# Designing a minibinder for a DUF3630 protein

The surface covered by this binder was a set of strands and the loops bordering them, on a DUF3630 domain-containing protein from Flavihumibacter. It mixed acidic side chains with histidines, tyrosines and small hydrophobic patches. The 78-residue binder met it mainly through helices 2 and 4.

Target sequence: MCPVLHTHDGFTEAVIDEDGGLKRFYEVANLLAEELKIRFINKLDDFDSLIWDFSYKGHPLSLHYNIYTGICLYPKQAQKAIAKENKAVAEVASFLESKLWVNTARKYIS

Starting binder: NIDEKEVVSILRGLEPGKNEKEAFRKIKEMARSAKKIEEVIRLLKEELAKETDPEKAEVLRRFIRLFEFELRMLRRNQ

Co-folded model of the target and the binder:
Amino acid sequence: MCPVLHTHDGFTEAVIDEDGGLKRFYEVANLLAEELKIRFINKLDDFDSLIWDFSYKGHPLSLHYNIYTGICLYPKQAQKAIAKENKAVAEVASFLESKLWVNTARKYIS
Amino acid sequence: NIDEKEVVSILRGLEPGKNEKEAFRKIKEMARSAKKIEEVIRLLKEELAKETDPEKAEVLRRFIRLFEFELRMLRRNQ
């Protein structure tokens, strides 16, 4: 499944896996921690939702699980994101695509 | 300003186990700021107070929990 980027009011959200459950969230978080050496902070955990914050290249981002919307990634300051924060979202989403969907990512080569 | 009529319309068309995902996503798309999320939570609580079907009431409570969680996330950035 390829991440889908949505830009709303200047802020970019990457839908990593709209059908992903809690187990998928932990798999994604582990990939970020182990491969990009990301440390999660400000973990907010609930029954149907998780939001874990991290910094990527100095940009504050959030990894979000919601029972209805799946797994997504966006700038922590979603309402006032700047272009370089949106680019950071796209870079992390691209990394996750390369690790999660290796065999299906080839459609952009042809 | 949230479109209250549209939110209430979505909630009244809500069928547990059938369109919860679509209903939630529509309302979330409308409520991208803390102020709008507060308005949605108020509307959800008003609808919950009127609801007599326990299955639908549980879905409304879940929507409230999810939007309260998002509000908490936004507020921790202040």

All structures and binding effects here were computed, and only experiments could confirm them. Each mutant was built on the best design so far, called the baseline, and compared with it. Mutated positions always belong to the binder.

## The target's Y68 and the edges of the site

The first mutant changed F to H at position 24, and predicted binding was weaker. In helix 2, F24 had rested against target Y68 and T69, whereas the smaller, more polar histidine reached only Y68. Binder R25 also lost its hydrogen bonds to the backbone of target E18 and Y68, suggesting that the larger ring helped seat its neighbor.

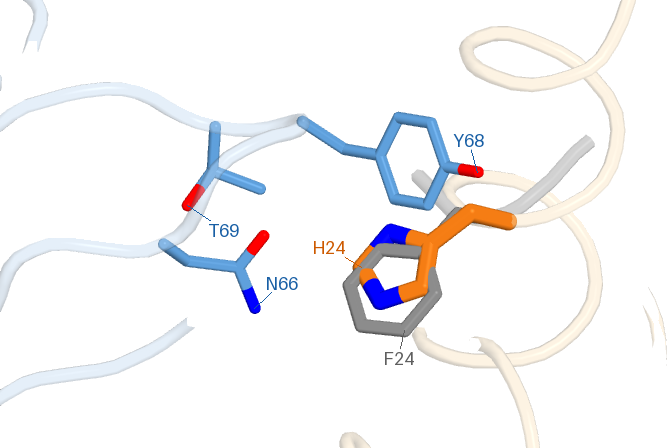
F to H at position 24 near target N66, Y68 and T69, with the old side chain gray, the new one orange and target residues blue. Each close-up shows one of several predicted models, with close polar atoms joined by dashes; some don't hold up in repeat predictions, and the text doesn't count them.

Next came S to A at position 33, A to V at 34, R to D at 62 and F to L at 63. Together they were predicted to be very harmful. In helix 4, R62 had hydrogen-bonded to target Y68 and lain against D48. Aspartate lost that bond and put a negative charge beside D48, a plausible source of repulsion. L63 still touched target Y68, while positions 33 and 34 made no lasting contact. No single mutation could be blamed.

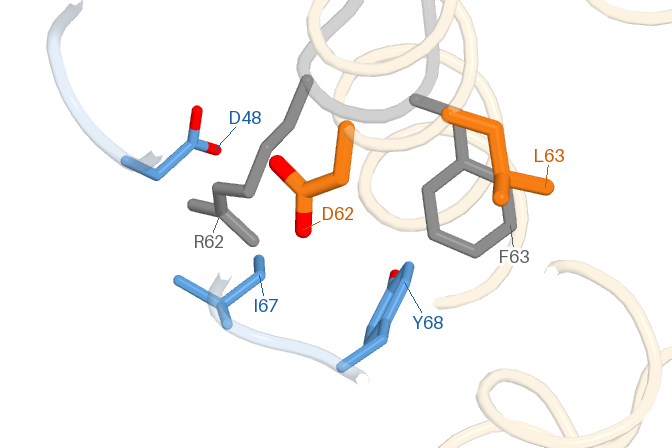
R to D at position 62 and F to L at 63, with target D48, I67 and Y68.

With E to Y at position 29 and L to F at 74, predicted binding was essentially unchanged. The tyrosine reached target H8 and E13, where the glutamate had made no steady contact, and position 74 lost its faint touch on target Q79. Added contact did not amount to a gain, so the baseline stayed.

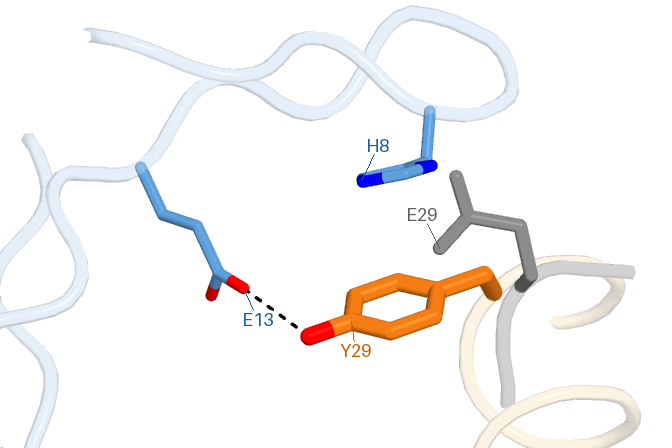
E to Y at position 29, with target H8 and E13.

Changing A to H at position 34 was predicted to be harmless. This helix 3 alanine had only grazed target Q79, and histidine found no regular partner, so there was probably little to lose. The mutation was not kept.

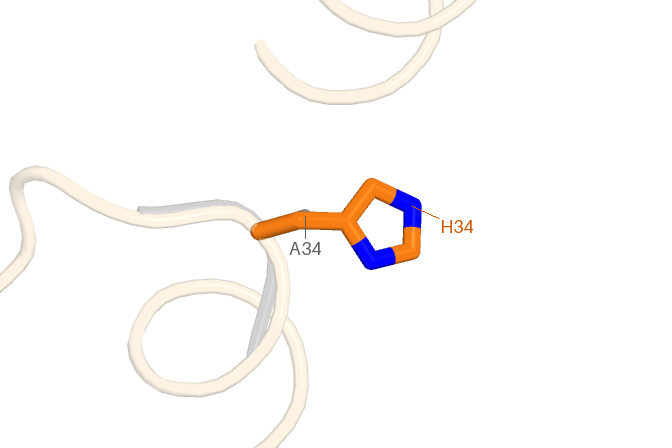
A to H at position 34, with the old binder laid onto the new pose and no target residue close enough to draw.

A helix 4 mutant combined R to L at position 62, F to W at 63, L to S at 66 and M to V at 73. Predicted binding was much weaker. W63 hydrogen-bonded to target Y68 and S66 to target D48, but position 62 lost its bond to Y68, and binder R65 its salt bridge to D48. The shorter S66 and V73 also gave up contact with target Y68 and Y74, respectively. These losses may have outweighed the new bonds.

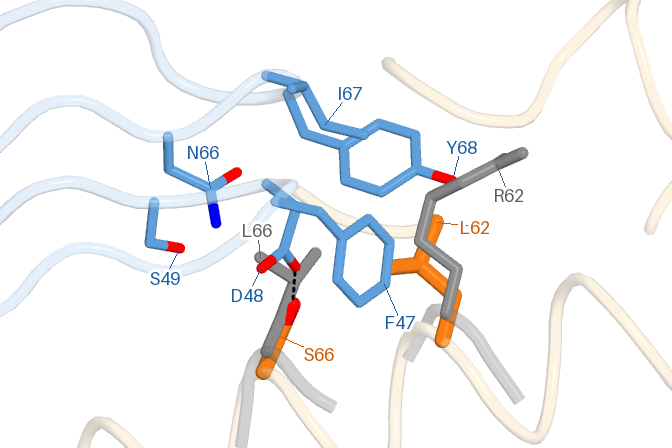
R to L at position 62 and L to S at 66, with target F47, D48, N66 and Y68.

F to L at position 24 together with F to M at 69 was predicted to be very harmful, and the complex could not be modelled reliably. Binder F24 had covered target Y68 and T69, and binder F69 had covered target L44, D46, S49 and I51. Trading both flat rings for flexible chains may have removed too much support, though the new contacts were unknown.

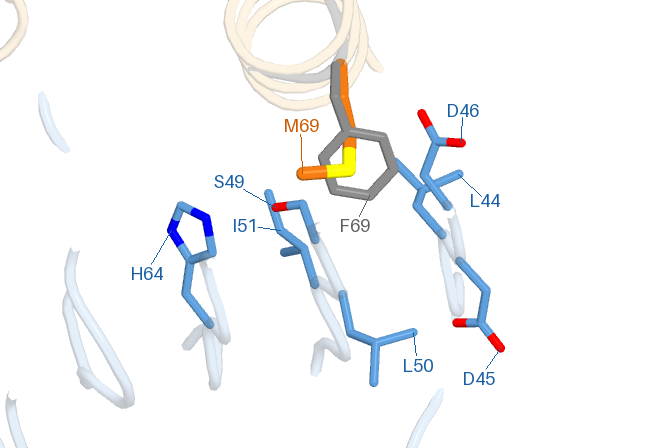
F to M at position 69, laid onto the earlier design's pose, with target L44, D46, S49 and I51.

## Helix 2 along the target's E13 and E18

Another mutant carried F to Y at position 24, K to Y at 28, E to R at 29 and A to D at 34. Predicted binding was stronger. Y24 preserved the contacts with target Y68 and T69. Y28 replaced a salt bridge to target E13 with a hydrogen bond and also leaned on T69, as a tyrosine offers both a polar tip and a broad face. R29 reached target H8, D34 had no steady partner, and the unchanged binder E70 gained a hydrogen bond to target H64. The credit could not be divided, and all four mutations entered the baseline.

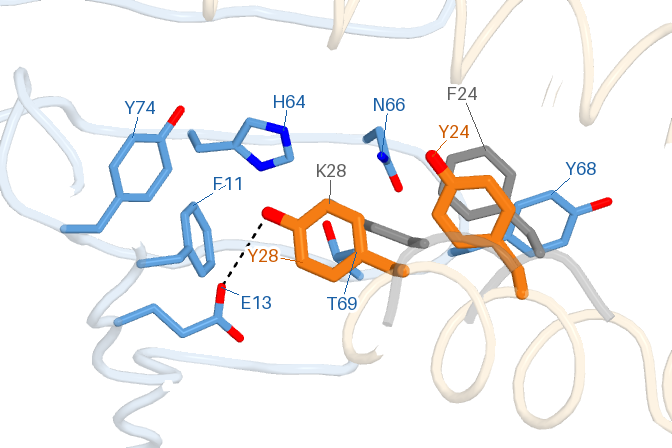
F to Y at position 24 and K to Y at 28, with target E13, H64, N66, Y68 and T69.

Predicted binding became weaker with K to L at position 21 and Y to L at 28. L21 stayed against target Y68 but could not keep the salt bridge to D19. L28 lost the hydrogen bond to target E13 and scarcely reached T69. Each mutation removed a polar link, so this pair alone could not show which mattered.

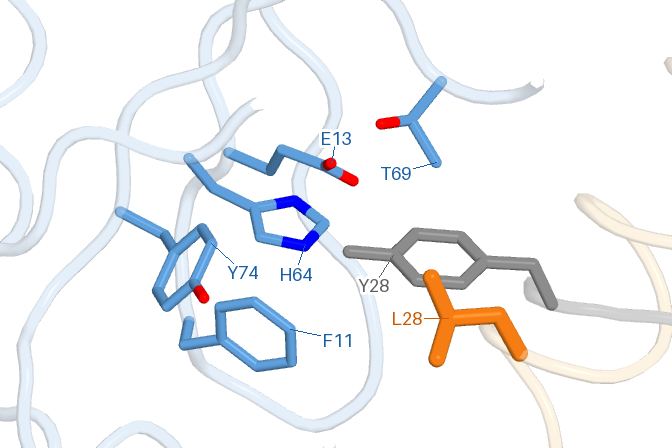
Y to L at position 28, with target E13, H64 and T69.

R to K at position 25 left predicted binding about where it was. Lysine retained the salt bridge to target E18 but lost the hydrogen bonds to the backbone of E18 and Y68. Binder K21 picked up a bond to the E18 backbone, perhaps compensating. The baseline kept arginine.

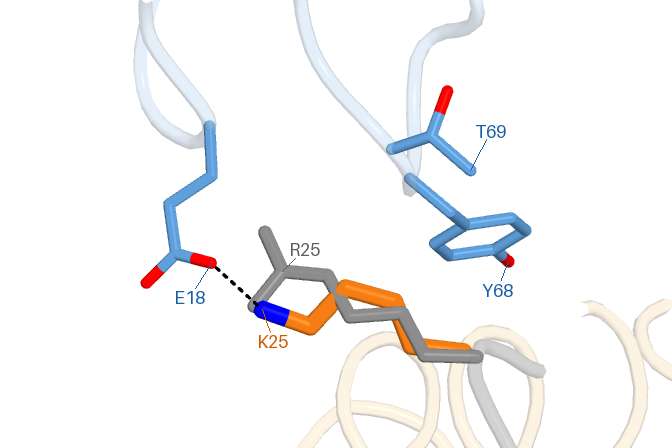
R to K at position 25, with target E18, Y68 and T69.

On its own, K to M at position 21 was predicted to be harmless. Methionine kept the contact with target Y68 and lost the salt bridge to D19. That bridge therefore seemed dispensable, which pointed to position 28 as the likelier cause of the earlier double-leucine result. Lysine stayed.

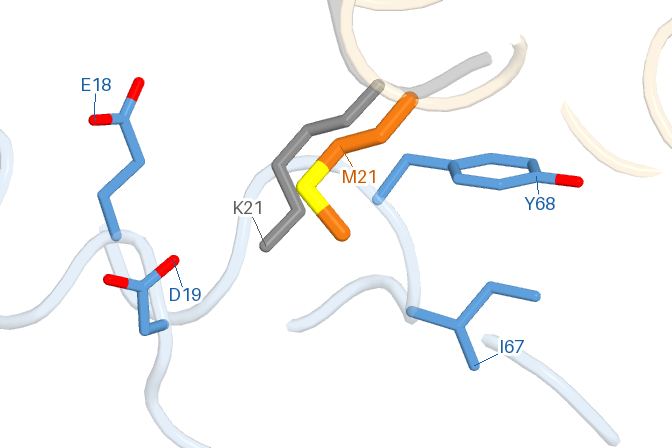
K to M at position 21, with target E18, D19 and Y68.

## Helix 4 over the strands, and the ends of helix 2

Changing F to W at position 69 was predicted to be helpful. In this baseline the phenylalanine had touched target D46, S49 and I51, while tryptophan lay over L44, D46 and S49. Its broader ring probably covered this stretch of strand more fully. Elsewhere, binder R32 gained a salt bridge to target E13, and binder R76 a hydrogen bond to target S62. W69 joined the baseline.

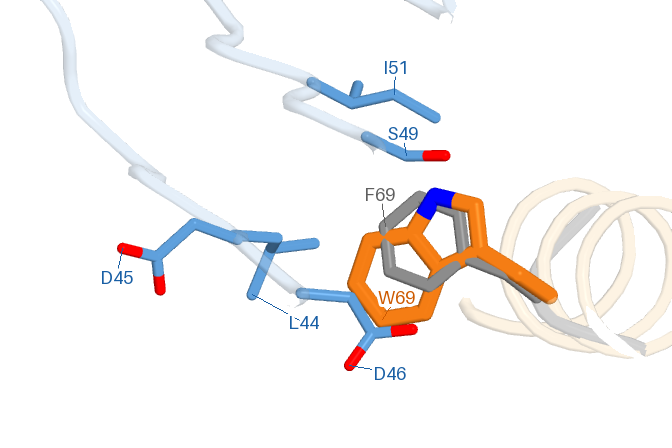
F to W at position 69, with target L44, D46, S49 and I51.

The next mutant had E to M at position 20, R to L at 25, R to L at 32 and D to N at 34, and its predicted binding was weaker. The leucines still touched the target, but L25 lost the salt bridges to target E18 and D19, and L32 the one to E13. Binder Y28 also let go of E13, M20 could not hydrogen-bond to target Y68, and N34 left target Q79. New polar contacts from binder K21 apparently did not make up for this. Removing positive charges from an acidic surface was a plausible, though unisolated, cause.

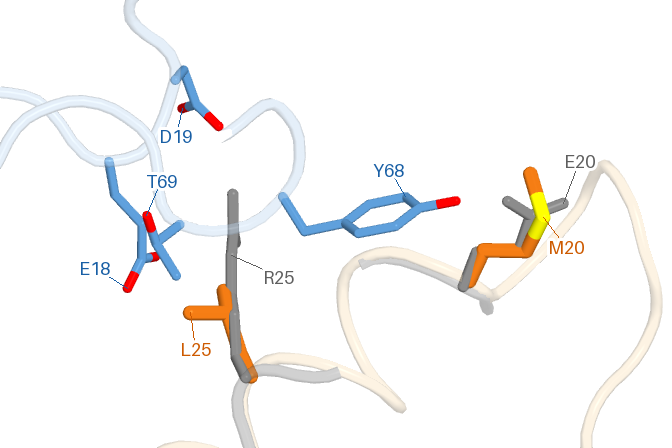
R to L at position 25 and E to M at 20, with target E18, D19, Y68 and T69.

E to I at position 20 made no real difference to predicted binding and was not adopted. Isoleucine sat against target Y68 without the glutamate's hydrogen bond, while binder R62 swapped its own bond to Y68 for a salt bridge with target D48. The bond from position 20 thus appeared optional.

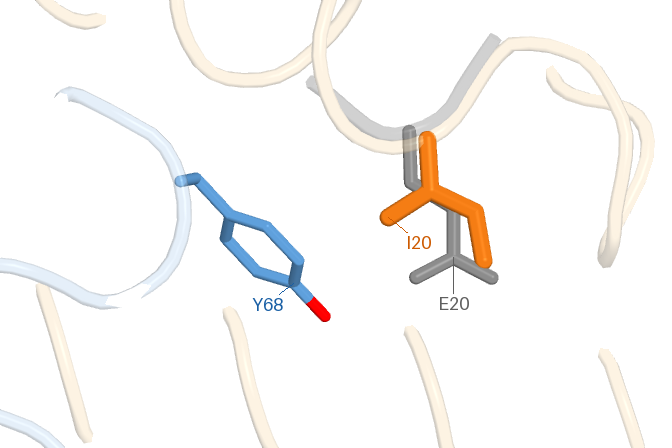
E to I at position 20, with target Y68.

Combining E to R at position 20, F to L at 63, L to N at 66 and W to E at 69 made predicted binding much weaker, with no trustworthy placement of the binder. The first three original residues had all touched target Y68. Glutamate at 69 would have replaced a large ring with a negative charge near target D46, a reasonable suspect, but the uncertain model could not confirm it.

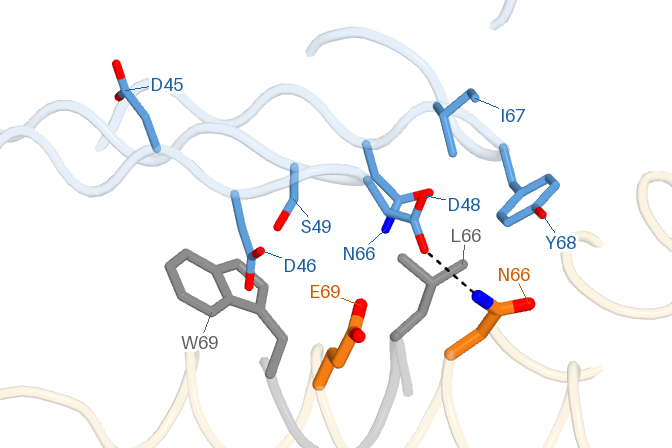
W to E at position 69 and L to N at 66, with target D46, D48, N66 and Y68.

The single mutation E to L at position 70 was predicted to be very harmful. Glutamate had hydrogen-bonded to target H64, which leucine merely brushed, and binder R76 lost its bond to target S62. The histidine seemed to need a polar partner that a hydrophobic side chain of similar size could not supply.

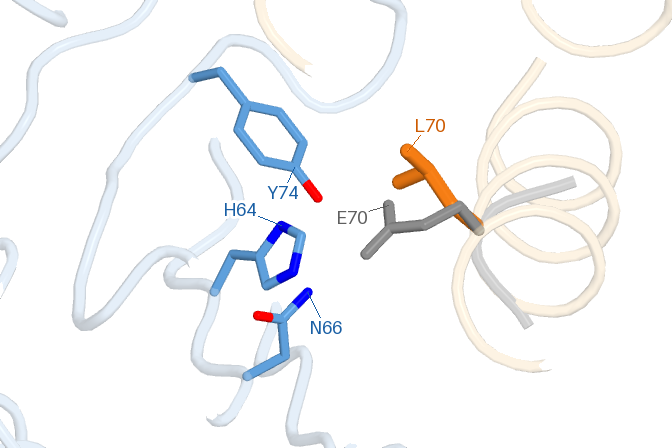
E to L at position 70, with target H64, N66 and Y74.

## Around the target's D46, D48 and D9

W to K at position 69 gave weaker predicted binding. Lysine formed salt bridges with target D46 and D48 but lost the contact with S49. Farther away, the bridges from binder R32 to target E13 and from binder R76 to target D53 disappeared. Even beside acidic residues, a broad ring evidently served better than a complementary charge.

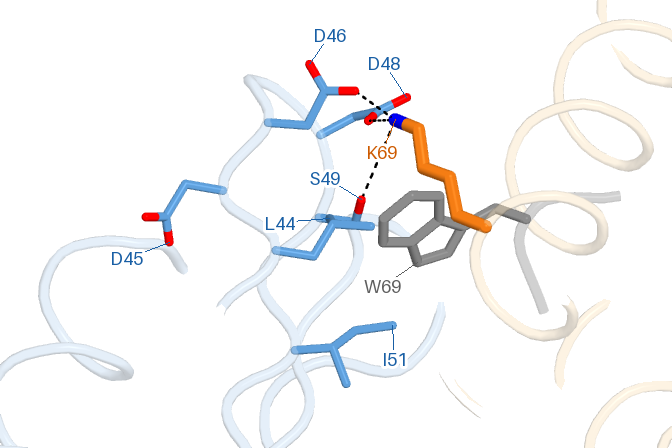
W to K at position 69, with target L44, D46, D48 and S49.

For Y to F at position 24, R to K at 32, K to W at 36 and R to L at 65, predicted binding was much weaker. F24 lacked the hydroxyl that in this baseline had bonded to target N66. The other mutations cost the salt bridges to target E13, D9 and D48, respectively, and K32 also left target F11. The combined loss of polar links probably explained the drop, though their shares were unknown.

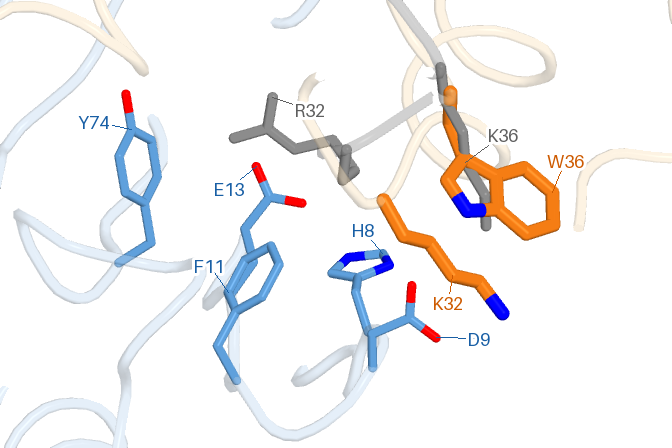
R to K at position 32 and K to W at 36, with target H8, D9, F11 and E13.

E to A at position 20 with L to N at 66 was predicted to be helpful, and both were kept. The binder's new asparagine retained leucine's contacts with target D48 and Y68 while adding hydrogen bonds to target D48 and N66. A20 hardly reached Y68, and binder R62 shifted from Y68 to a salt bridge with D48. Since isoleucine at 20 had been neutral, the asparagine was the likelier contributor, but it was never tested alone and had also appeared in a much poorer mutant.

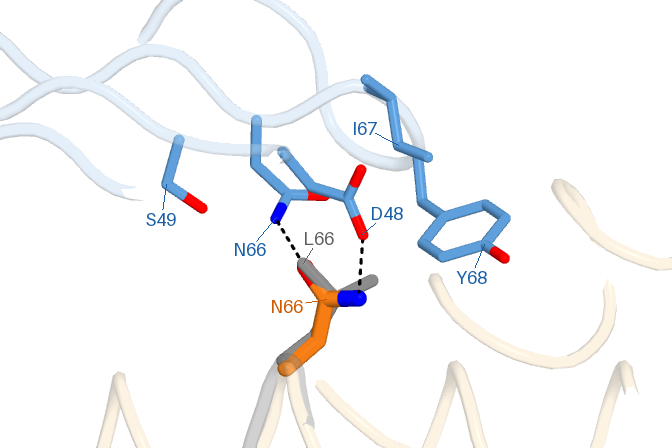
L to N at position 66, with target D48, N66 and Y68.

## The whole interface

That mutant was the best overall, with a confidently modelled interface and predicted binding much stronger than at the start. It carried A20, Y24, Y28, R29, D34, N66 and W69.

Final binder: NIDEKEVVSILRGLEPGKNAKEAYRKIYRMARSDKKIEEVIRLLKEELAKETDPEKAEVLRRFIRNFEWELRMLRRNQ

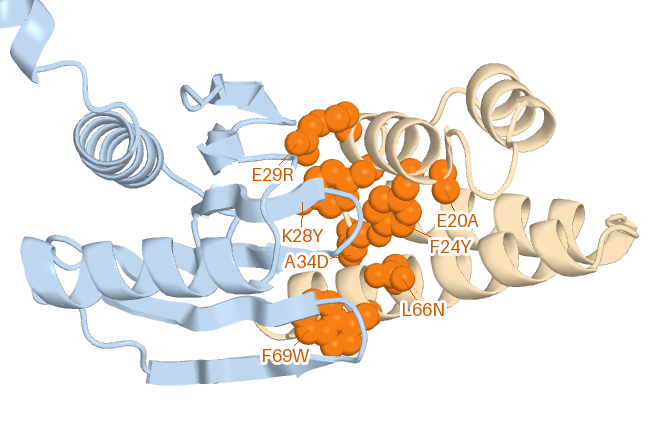
The final complex, with the target pale blue, the binder pale orange and side chains that differ from the start as orange spheres.

The predictions favored a large aromatic ring at binder position 24, against target Y68 and T69, and another at 69, preferably tryptophan, over target D46 and S49. They also favored glutamate at 70 to hydrogen-bond with target H64. These three positions had support from single mutations.

Combined mutations suggested tyrosine at binder position 28 for target E13, and asparagine at 66 for target D48 and N66. They also suggested keeping positive side chains at 25, 32, 36, 62 and 65, facing the target's E18, E13, D9 and D48. Binder positions 20, 21 and 34 tolerated the single substitutions tried.

The predictions argued against shrinking the aromatic rings, placing acids near target D46 or D48, and replacing the partners of target H64 and E13 with leucine.